# Reading a Binder Interface on Phospholipase A2, Change by Change

The one arginine in this binding site, target Arg75, sits among aliphatic and aromatic side chains: Leu80, Val82, Val85 and the tyrosines 86 to 88. The target is a phospholipase A2 from Micrococcales, an enzyme of the family that cuts fatty acids from phospholipids. The binder is a 64-residue protein with three helices. In the starting design, binder Asp21 and Glu24 both form salt bridges with target Arg75, while binder Phe4 and Phe28 lie against largely apolar surface.

Structures and outcomes alike are computed: they show how a prediction model sees the interface, not what a lab has measured. The baseline is the best design so far, and each mutant is compared with it.

Target sequence: MPQASAASPAAATEETNGCSYSPDHWGRADFKPTCDDHDRCYSSTSFVDRLDCDTVFLSGLTASCTRAYPTETIRRNACLGVANVYYYAVRNAGGAFYEGQGLNN

Starting binder sequence: MEPFESLEDLKSFAKGLPDDDVEELLDFAKKLRDGKGNKKAGMREIAEEMVRIIEEFLEERKSQ

Predicted complex (target, then binder):
Amino acid sequence: MPQASAASPAAATEETNGCSYSPDHWGRADFKPTCDDHDRCYSSTSFVDRLDCDTVFLSGLTASCTRAYPTETIRRNACLGVANVYYYAVRNAGGAFYEGQGLNN
Amino acid sequence: MEPFESLEDLKSFAKGLPDDDVEELLDFAKKLRDGKGNKKAGMREIAEEMVRIIEEFLEERKSQ
């Protein structure tokens, strides 16, 4: 007897469906899981400082680039540039979005 | 690669990329600029500046 999956609640989490203000991939590099983690890190239930959220964010994006382009050095470097554009954006504008209970640094 | 600390770092980084990759970086910055949500207003302004810098860089290369 096949078990139907329990219906998940519709994704009513306004800002957890990926990078809510940005694309969730670049070429083969999948940024969505890292973006979801970052959105959660900024959420009101988080006790993580904003700077730490952003540091982990860059690390996750970097890992996605390396996974996507393990031998394509030029492509990987371009991906790392994209990751850094993203990081720069959250470092400079992310404070207005941080709802966590850590330091908004 | 070291994190960007200024928009000059973005420009210096772009100098090391082939034009095709700079075009793709530009496309990403445009998607970041055009992302949804008014609560992203500060993010949009930073992305707009990145788009401007990359577009000017590409125009300067074309003039060479």

## Around target Arg75 and Phe97

Problem: Do Asp21Leu and Lys40Ala, made together, help or hurt predicted binding?

Solution: They help, by a large predicted margin, and the pair becomes the baseline. Asp21, on helix 2, paired with target Arg75 and touched Ala78. Leu21 gives up the salt bridge but lies against target Ile74, Arg75 and Ala78. On helix 3, Lys40 leaves target Phe97, and Ala40 makes no steady contact. An apolar side chain may suit the Ile74 and Ala78 surface better than an acid, but the two changes can't be separated here.

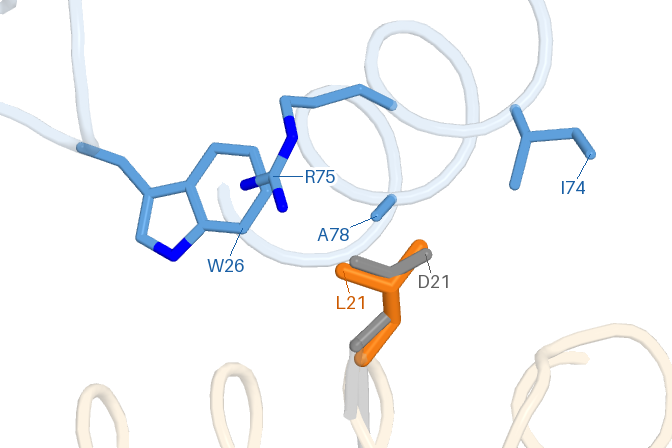
Close-up of Asp21Leu with target Trp26, Ile74, Arg75 and Ala78; the old side chain is gray, the new one orange and the target's residues blue. Here and below, any dashes link polar atoms that lie close in one sampled model; the description keeps to bonds found in a majority of the models.

## The binder's first loop

Problem: Do Phe4Leu and Glu5Gln together compromise predicted binding relative to the baseline?

Solution: Yes, they are predicted to compromise it badly, so the baseline stays. Phe4 touches target Asn84 and Tyr88, and its backbone hydrogen-bonds to Asn84. Leu4 keeps the backbone bond and Asn84 but loses Tyr88. Residue 5 only grazes Tyr88 before and after. The loss of an aromatic ring beside a tyrosine probably matters, though the changes came as a pair.

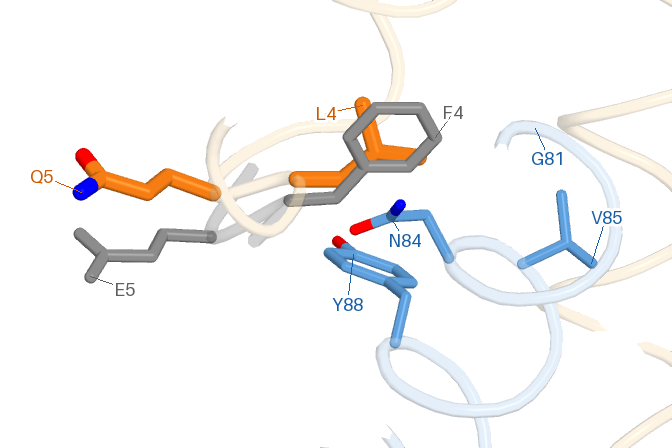
Close-up of Phe4Leu and Glu5Gln with target Gly81, Asn84, Val85 and Tyr88.

## Helices 2 and 1 against the target's helical face

Problem: How is Leu32Met expected to change affinity for the target?

Solution: It probably lowers it, and the baseline is kept. Leu32, on helix 2, rests against target Ser22 and Tyr86. Met32 leaves both and reaches Val85 instead, while binder Leu25 loses its own contact with Val85. The longer, more flexible methionine may simply fill this spot less well.

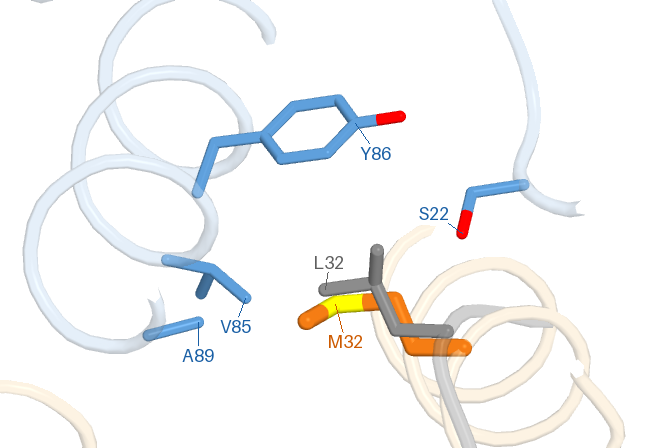
Close-up of Leu32Met with target Ser22, Val85, Tyr86 and Ala89.

Problem: Does Phe13Tyr help or hurt in the model's view?

Solution: It hurts, with a large predicted drop, and isn't carried forward. Phe13, on helix 1, lies against target Asn77 and Gly81. Tyr13 keeps both, adds Leu80, and its side chain hydrogen-bonds to the backbone of Asn77 and Gly81. Binder Leu25 loses Val85. The local contacts look richer, so they don't explain the result.

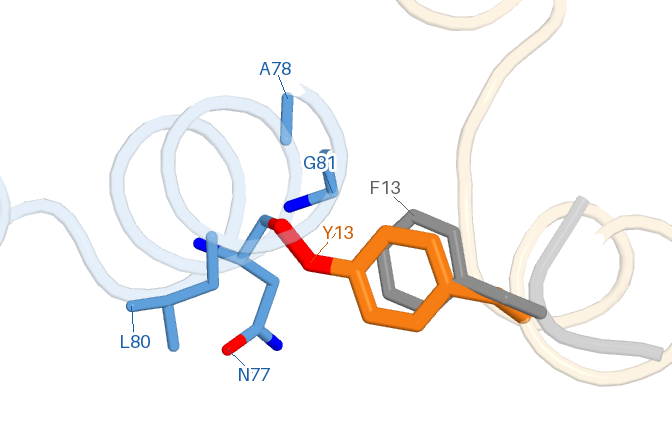
Close-up of Phe13Tyr with target Asn77, Ala78, Leu80 and Gly81.

## Helix 3 and the turn before it

Problem: Does Gly42Glu compromise predicted binding relative to the baseline?

Solution: Yes, it is expected to compromise it, and the baseline stands. Gly42, near the start of helix 3, comes only marginally close to target Ala93 and Phe97. Glu42 settles against Phe97, and binder Leu32 gains Tyr21 while Leu25 loses Val85. A charged side chain is a poor partner for an apolar phenylalanine, which may be part of the cost.

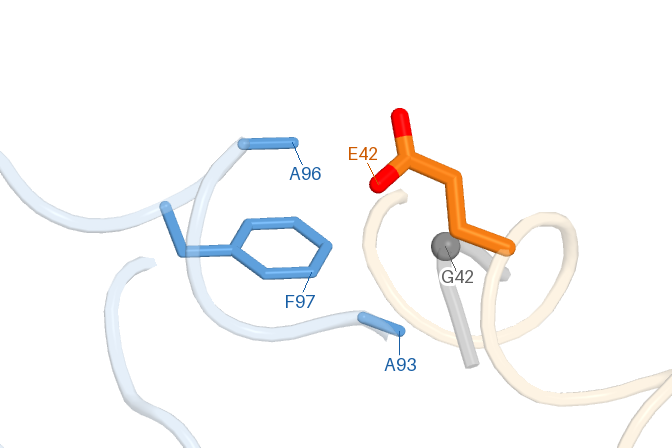
Close-up of Gly42Glu with target Ala93, Ala96 and Phe97.

Problem: How does Ile53Val change predicted affinity for the target?

Solution: It probably raises it, and Val53 joins the baseline. This helix 3 position has no steady target contact with either side chain, and no other contact is seen to change. The interface therefore doesn't explain the gain; an effect within the binder itself is possible but not shown.

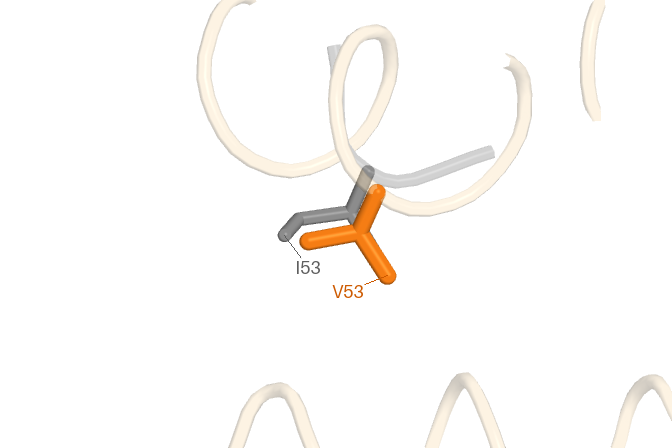
Close-up of Ile53Val, where no target residue is close enough to be drawn.

Problem: Is Gly35Arg predicted to help or hurt?

Solution: Neither; the mutant is predicted to match the baseline, which stays as it was. Gly35, in the loop before helix 3, touches nothing steadily. Arg35 gains a hydrogen bond to target Ser22 and lies against Phe97. Nearby, binder Lys39 forms a salt bridge with target Glu99, but Lys39 and Met43 both lose Tyr21. Gains and losses may roughly cancel.

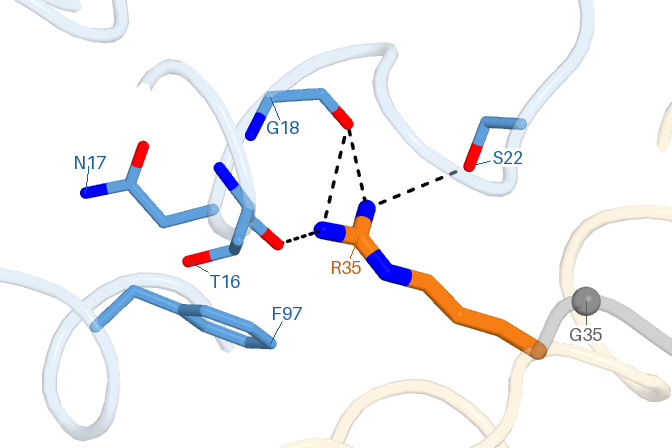
Close-up of Gly35Arg with target Thr16, Asn17, Gly18, Ser22 and Phe97.

## The first loop and the turn, revisited

Problem: Does Phe4His compromise predicted binding relative to the baseline?

Solution: Yes, severely, according to the prediction, and the change is dropped. Phe4 contacts target Asn84, Val85 and Tyr88, with its backbone bonded to Asn84. His4 loses that bond and merely grazes Tyr88. Binder Met1 lets go of Leu80 and Asn84, and Pro3 of Leu58. Histidine is smaller and more polar than phenylalanine, a plausible handicap on this surface.

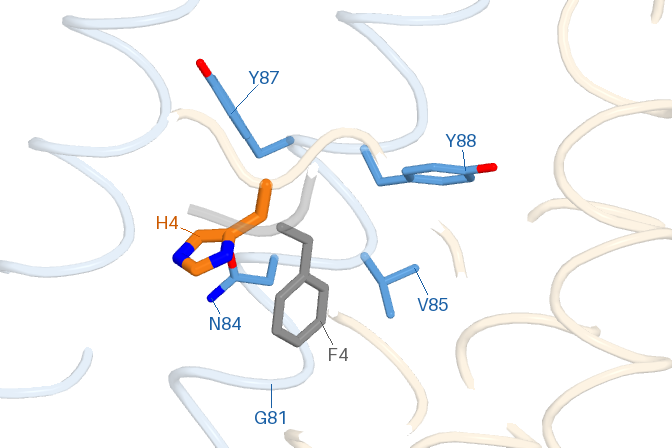
Close-up of Phe4His with target Gly81, Asn84, Val85, Tyr87 and Tyr88.

Problem: How do Gly35Arg and Arg44His, made together, change predicted affinity?

Solution: They probably leave it unchanged, and the baseline remains. This time the Arg35 side chain hydrogen-bonds to the backbone of target Cys19 and lies against Tyr21, a different arrangement from the single change. Residue 44, on helix 3, has no steady target contact as arginine or histidine. Binder Lys39 again loses Tyr21, which may offset what Arg35 gains.

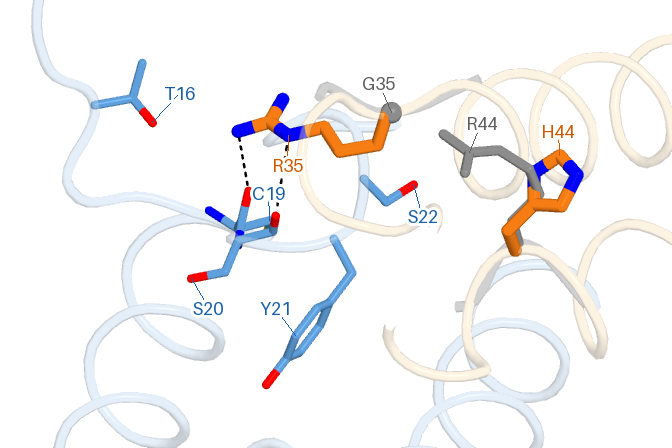
Close-up of Gly35Arg and Arg44His with target Thr16, Cys19, Ser20, Tyr21 and Ser22.

Problem: Do Pro3Phe and Phe4Ser together help or hurt predicted binding?

Solution: They hurt, by a large predicted margin, so the baseline is untouched. Pro3 had rested on target Leu58 and Tyr87, and Phe4 on Asn84, Val85 and Tyr88. Neither Phe3 nor Ser4 makes a steady contact; Met1 and Leu7 lose theirs as well. Small, polar serine can't replace phenylalanine's apolar surface, and an aromatic ring one position earlier evidently doesn't restore the contacts. The pair can't be split further.

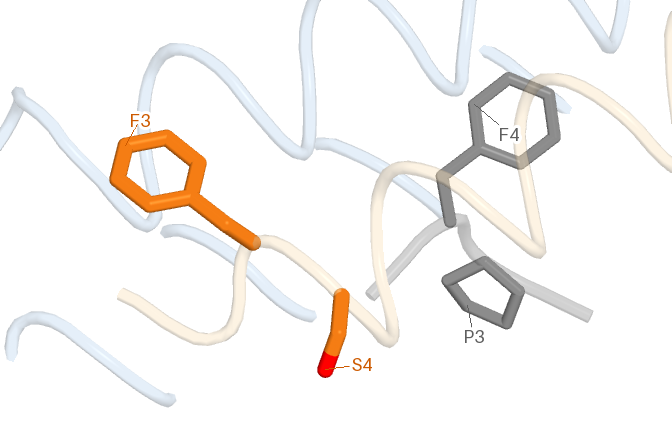
Close-up of Phe4Ser and Pro3Phe, with the old binder laid onto the new pose and no target residue close enough to be drawn.

## Across the three helices

Problem: Does Phe13Tyr, now tried on the baseline carrying Val53, compromise predicted binding?

Solution: No, it is predicted to match the baseline, which is kept. Tyr13 again holds target Asn77 and Gly81, and its side chain hydrogen-bonds to the backbone of Asn77. Binder Leu17 gains Asn77, while Phe28 loses Phe31. The earlier test of this change gave a large drop, so the verdict on tyrosine here is unsettled, and the contacts don't resolve it.

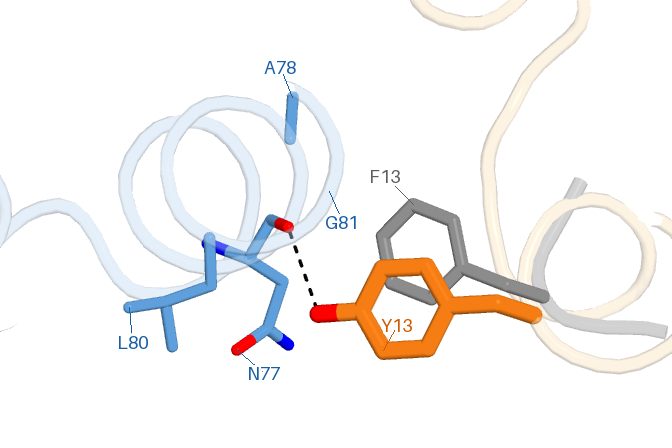
Close-up of Phe13Tyr with target Asn77, Ala78, Leu80 and Gly81.

Problem: How is Ile46Ala expected to change affinity for the target?

Solution: It probably leaves it unchanged, and the baseline stays. Ile46, on helix 3, lies against target Tyr88, Ala89 and Asn92; Ala46 makes only slight contact with all three. Binder Met50 gains Ala89, but Phe4, Leu21 and Lys39 each lose a contact. The contacts would suggest a cost, so the even result isn't explained by them.

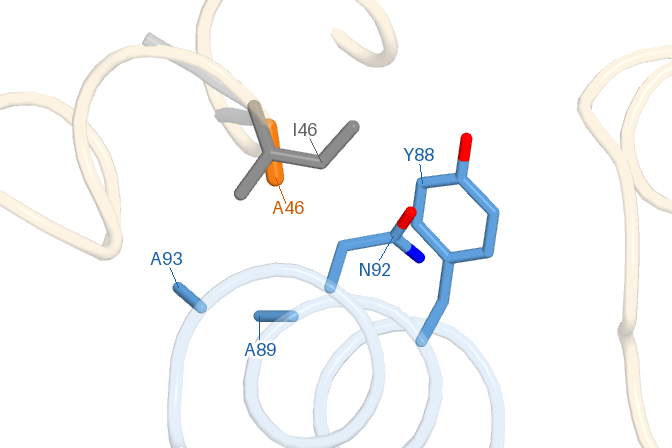
Close-up of Ile46Ala with target Tyr88, Ala89, Asn92 and Ala93.

Problem: Does Leu21Ala help or hurt, as modelled?

Solution: It hurts, and the predicted loss is large; Leu21 stays in the baseline. Leu21 covers target Ile74, Arg75 and Ala78, whereas Ala21 has only a faint contact with Ala78. Binder Phe13 gains Leu80 and Leu17 gains Asn77, yet Phe28 loses Phe31. Alanine is apolar too, so the likely shortfall is size.

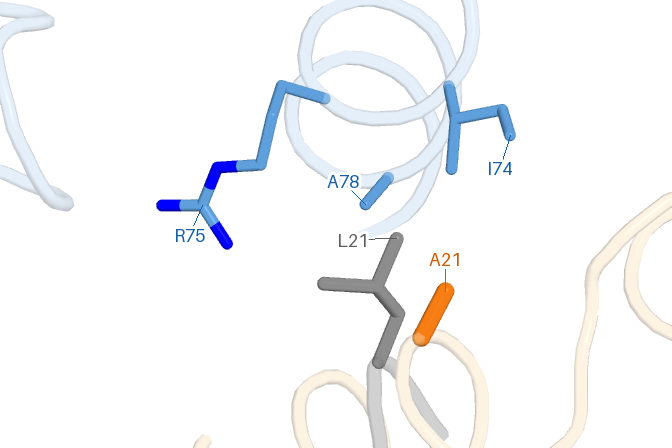
Close-up of Leu21Ala with target Ile74, Arg75 and Ala78.

Problem: Does Met43Ile compromise predicted binding relative to the baseline?

Solution: No, it is predicted to match it, and the baseline doesn't change. Met43, on helix 3, touches target Tyr21 and Ala89. Ile43 keeps Tyr21 and exchanges Ala89 for Ala93. Both side chains are apolar and of similar bulk, which fits the even outcome.

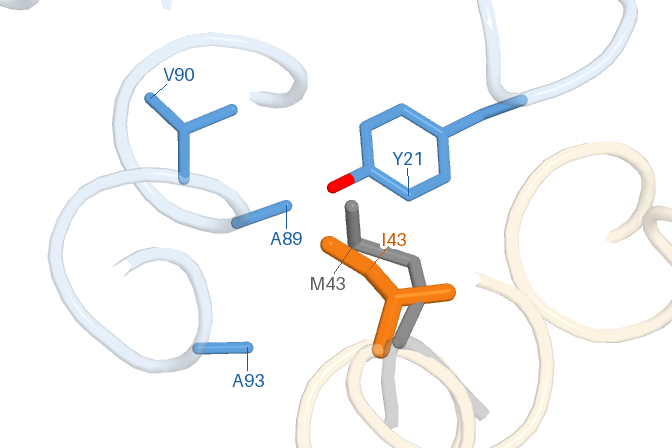
Close-up of Met43Ile with target Tyr21, Ala89, Val90 and Ala93.

Problem: How does Phe13Trp change predicted affinity for the target?

Solution: It probably lowers it a great deal, so Phe13 remains. Trp13 keeps target Asn77 and Gly81, adds Ala78, and its side chain hydrogen-bonds to the backbone of Asn77. Elsewhere the binder gives ground: Phe28 loses Phe31, Leu32 loses Tyr86 and Met43 loses Tyr21. Tryptophan's extra bulk may be hard to accommodate here.

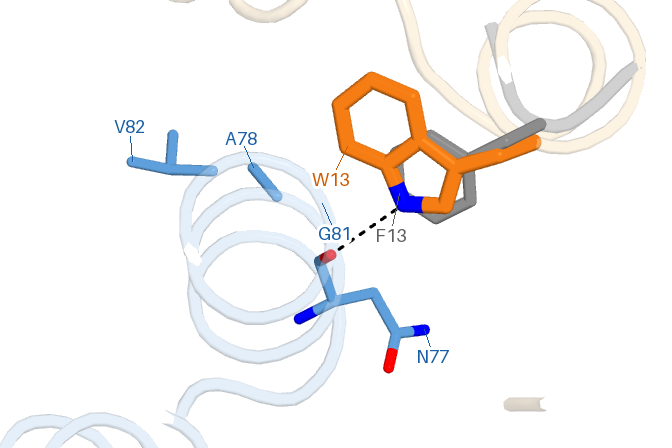
Close-up of Phe13Trp with target Asn77, Ala78, Gly81 and Val82.

Problem: Is Leu7Gln predicted to help or hurt?

Solution: It hurts, in the model's estimate, and the baseline is retained. Leu7, on helix 1, lies against target Tyr88; Gln7 hardly meets it. Binder Lys39 gains a salt bridge with target Asp39, but that doesn't rescue the mutant. A polar amide is probably a weaker match than leucine for the tyrosine ring.

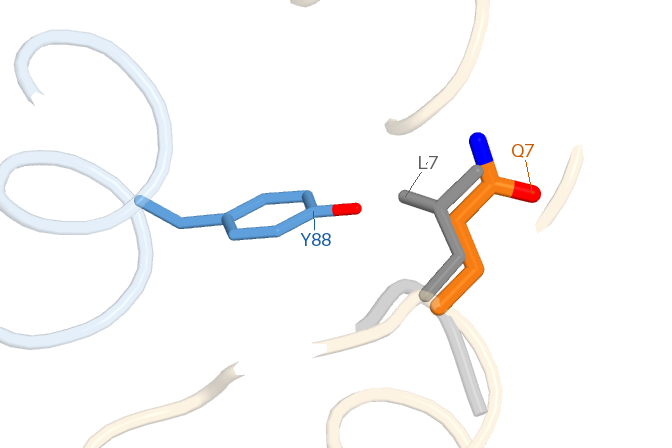
Close-up of Leu7Gln with target Tyr88.

Problem: Does Leu25Phe compromise predicted binding relative to the baseline?

Solution: Yes, it is predicted to compromise it heavily, and Leu25 stays. Both side chains, on helix 2, contact target Gly81, Val82 and Val85. Around them, Phe28 exchanges Phe31 for Trp26, Leu32 loses Tyr86 and Met50 loses Tyr88, while Phe13 gains Ala78 and Lys39 pairs with target Asp39. The larger ring may disturb its neighbors even though its own contacts persist.

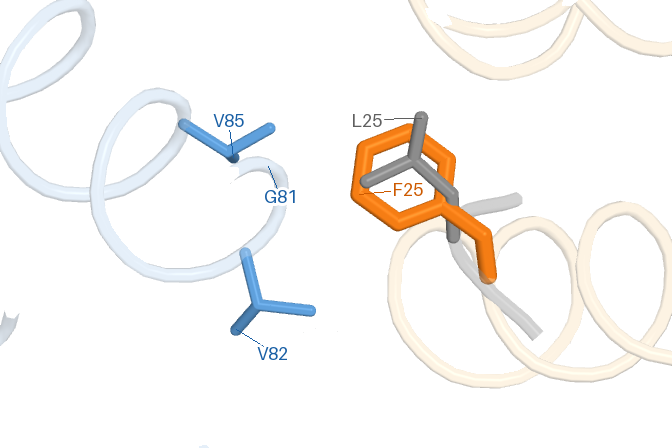
Close-up of Leu25Phe with target Gly81, Val82 and Val85.

## The first loop and the middle of helix 3

Problem: How does Pro3Asn change predicted affinity for the target?

Solution: It probably lowers it, and the baseline holds. Pro3 rests on target Leu58 and Tyr87. Asn3 stays on Tyr87 and adds a hydrogen bond to it, but loses Leu58. Binder Leu17 gains Asn77 and Phe28 loses Phe31. Polar asparagine is likely a poorer partner for the leucine.

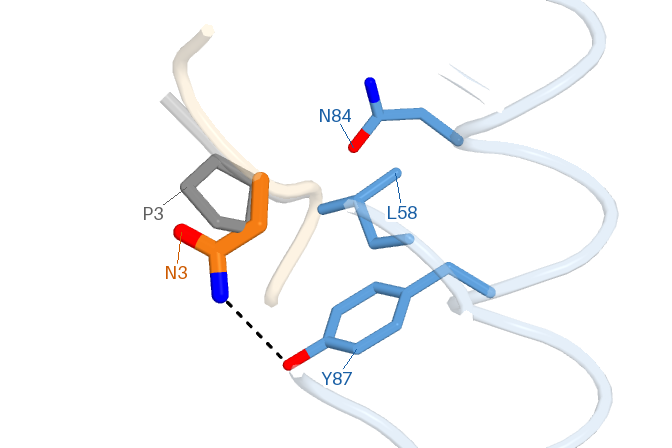
Close-up of Pro3Asn with target Leu58, Asn84 and Tyr87.

Problem: Does Met50Phe help or hurt, by prediction?

Solution: It hurts, with a large predicted loss, and the baseline keeps Met50. Met50, on helix 3, touches target Val85 and Tyr88, and Phe50 does too. Nearby, though, Leu7 loses Tyr88, Leu25 loses Val85 and Phe28 loses Phe31, against gains at Phe13 and Lys39. The rigid ring may fit less easily among these neighbors than flexible methionine.

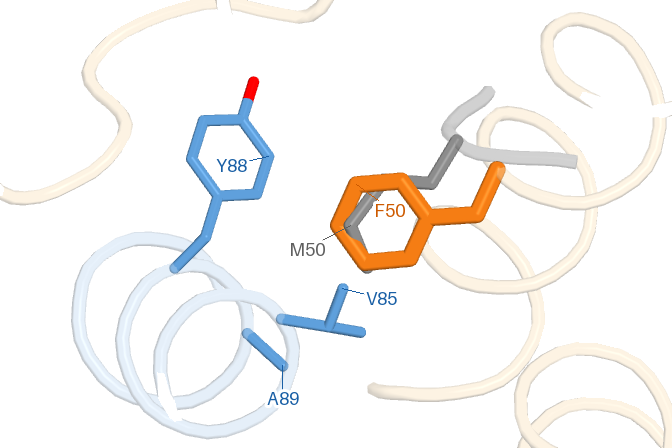
Close-up of Met50Phe with target Val85, Tyr88 and Ala89.

The overall best is therefore the starting design with Asp21Leu, Lys40Ala and Ile53Val, predicted to be far better than the start.

Final binder sequence: MEPFESLEDLKSFAKGLPDDLVEELLDFAKKLRDGKGNKAAGMREIAEEMVRVIEEFLEERKSQ

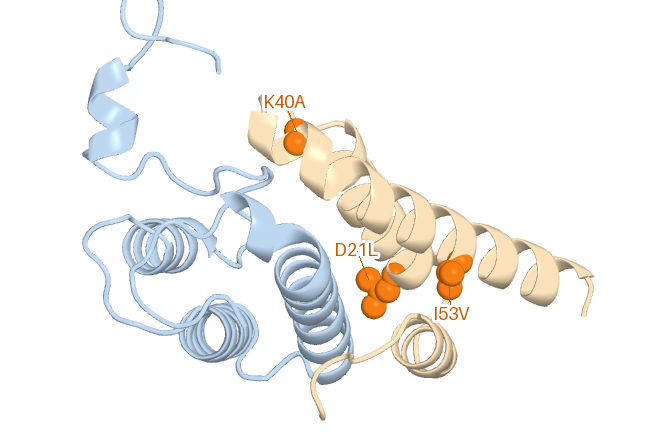
The whole final complex, with the target pale blue, the binder pale orange and the side chains that differ from the start as orange spheres.

## What this target wants from a binder

The predictions favor a mostly apolar binder face whose side chains are matched in size to their places. At binder position 4, they favor phenylalanine beside target Asn84, Val85 and Tyr88: leucine, histidine and serine all do far worse, though only histidine was tested alone. Proline at position 3 is favored over asparagine, and leucine at position 7 over glutamine.

Position 21 calls for an apolar side chain with reach. Leucine does far better than alanine there; its advantage over aspartate is less certain, because Lys40Ala came with it. Glu24 still pairs with target Arg75 in the final design, but no mutant tests it.

Leucine at 25 and methionine at 50 are favored over phenylalanine, and leucine at 32 over methionine. At 13, phenylalanine is the safer choice: tryptophan does far worse, and tyrosine gives mixed results. Positions 43 and 46 look more forgiving, accepting isoleucine and alanine respectively. Arginine at 35 brings new contacts but no predicted gain.

What to avoid, then, is polar replacement in the first loop and at position 7, glutamate at 42, and added aromatic bulk at 13, 25 or 50. A new hydrogen bond or salt bridge is no guarantee of a better prediction, and Ile53Val is a reminder that a gain can appear where no contact explains it.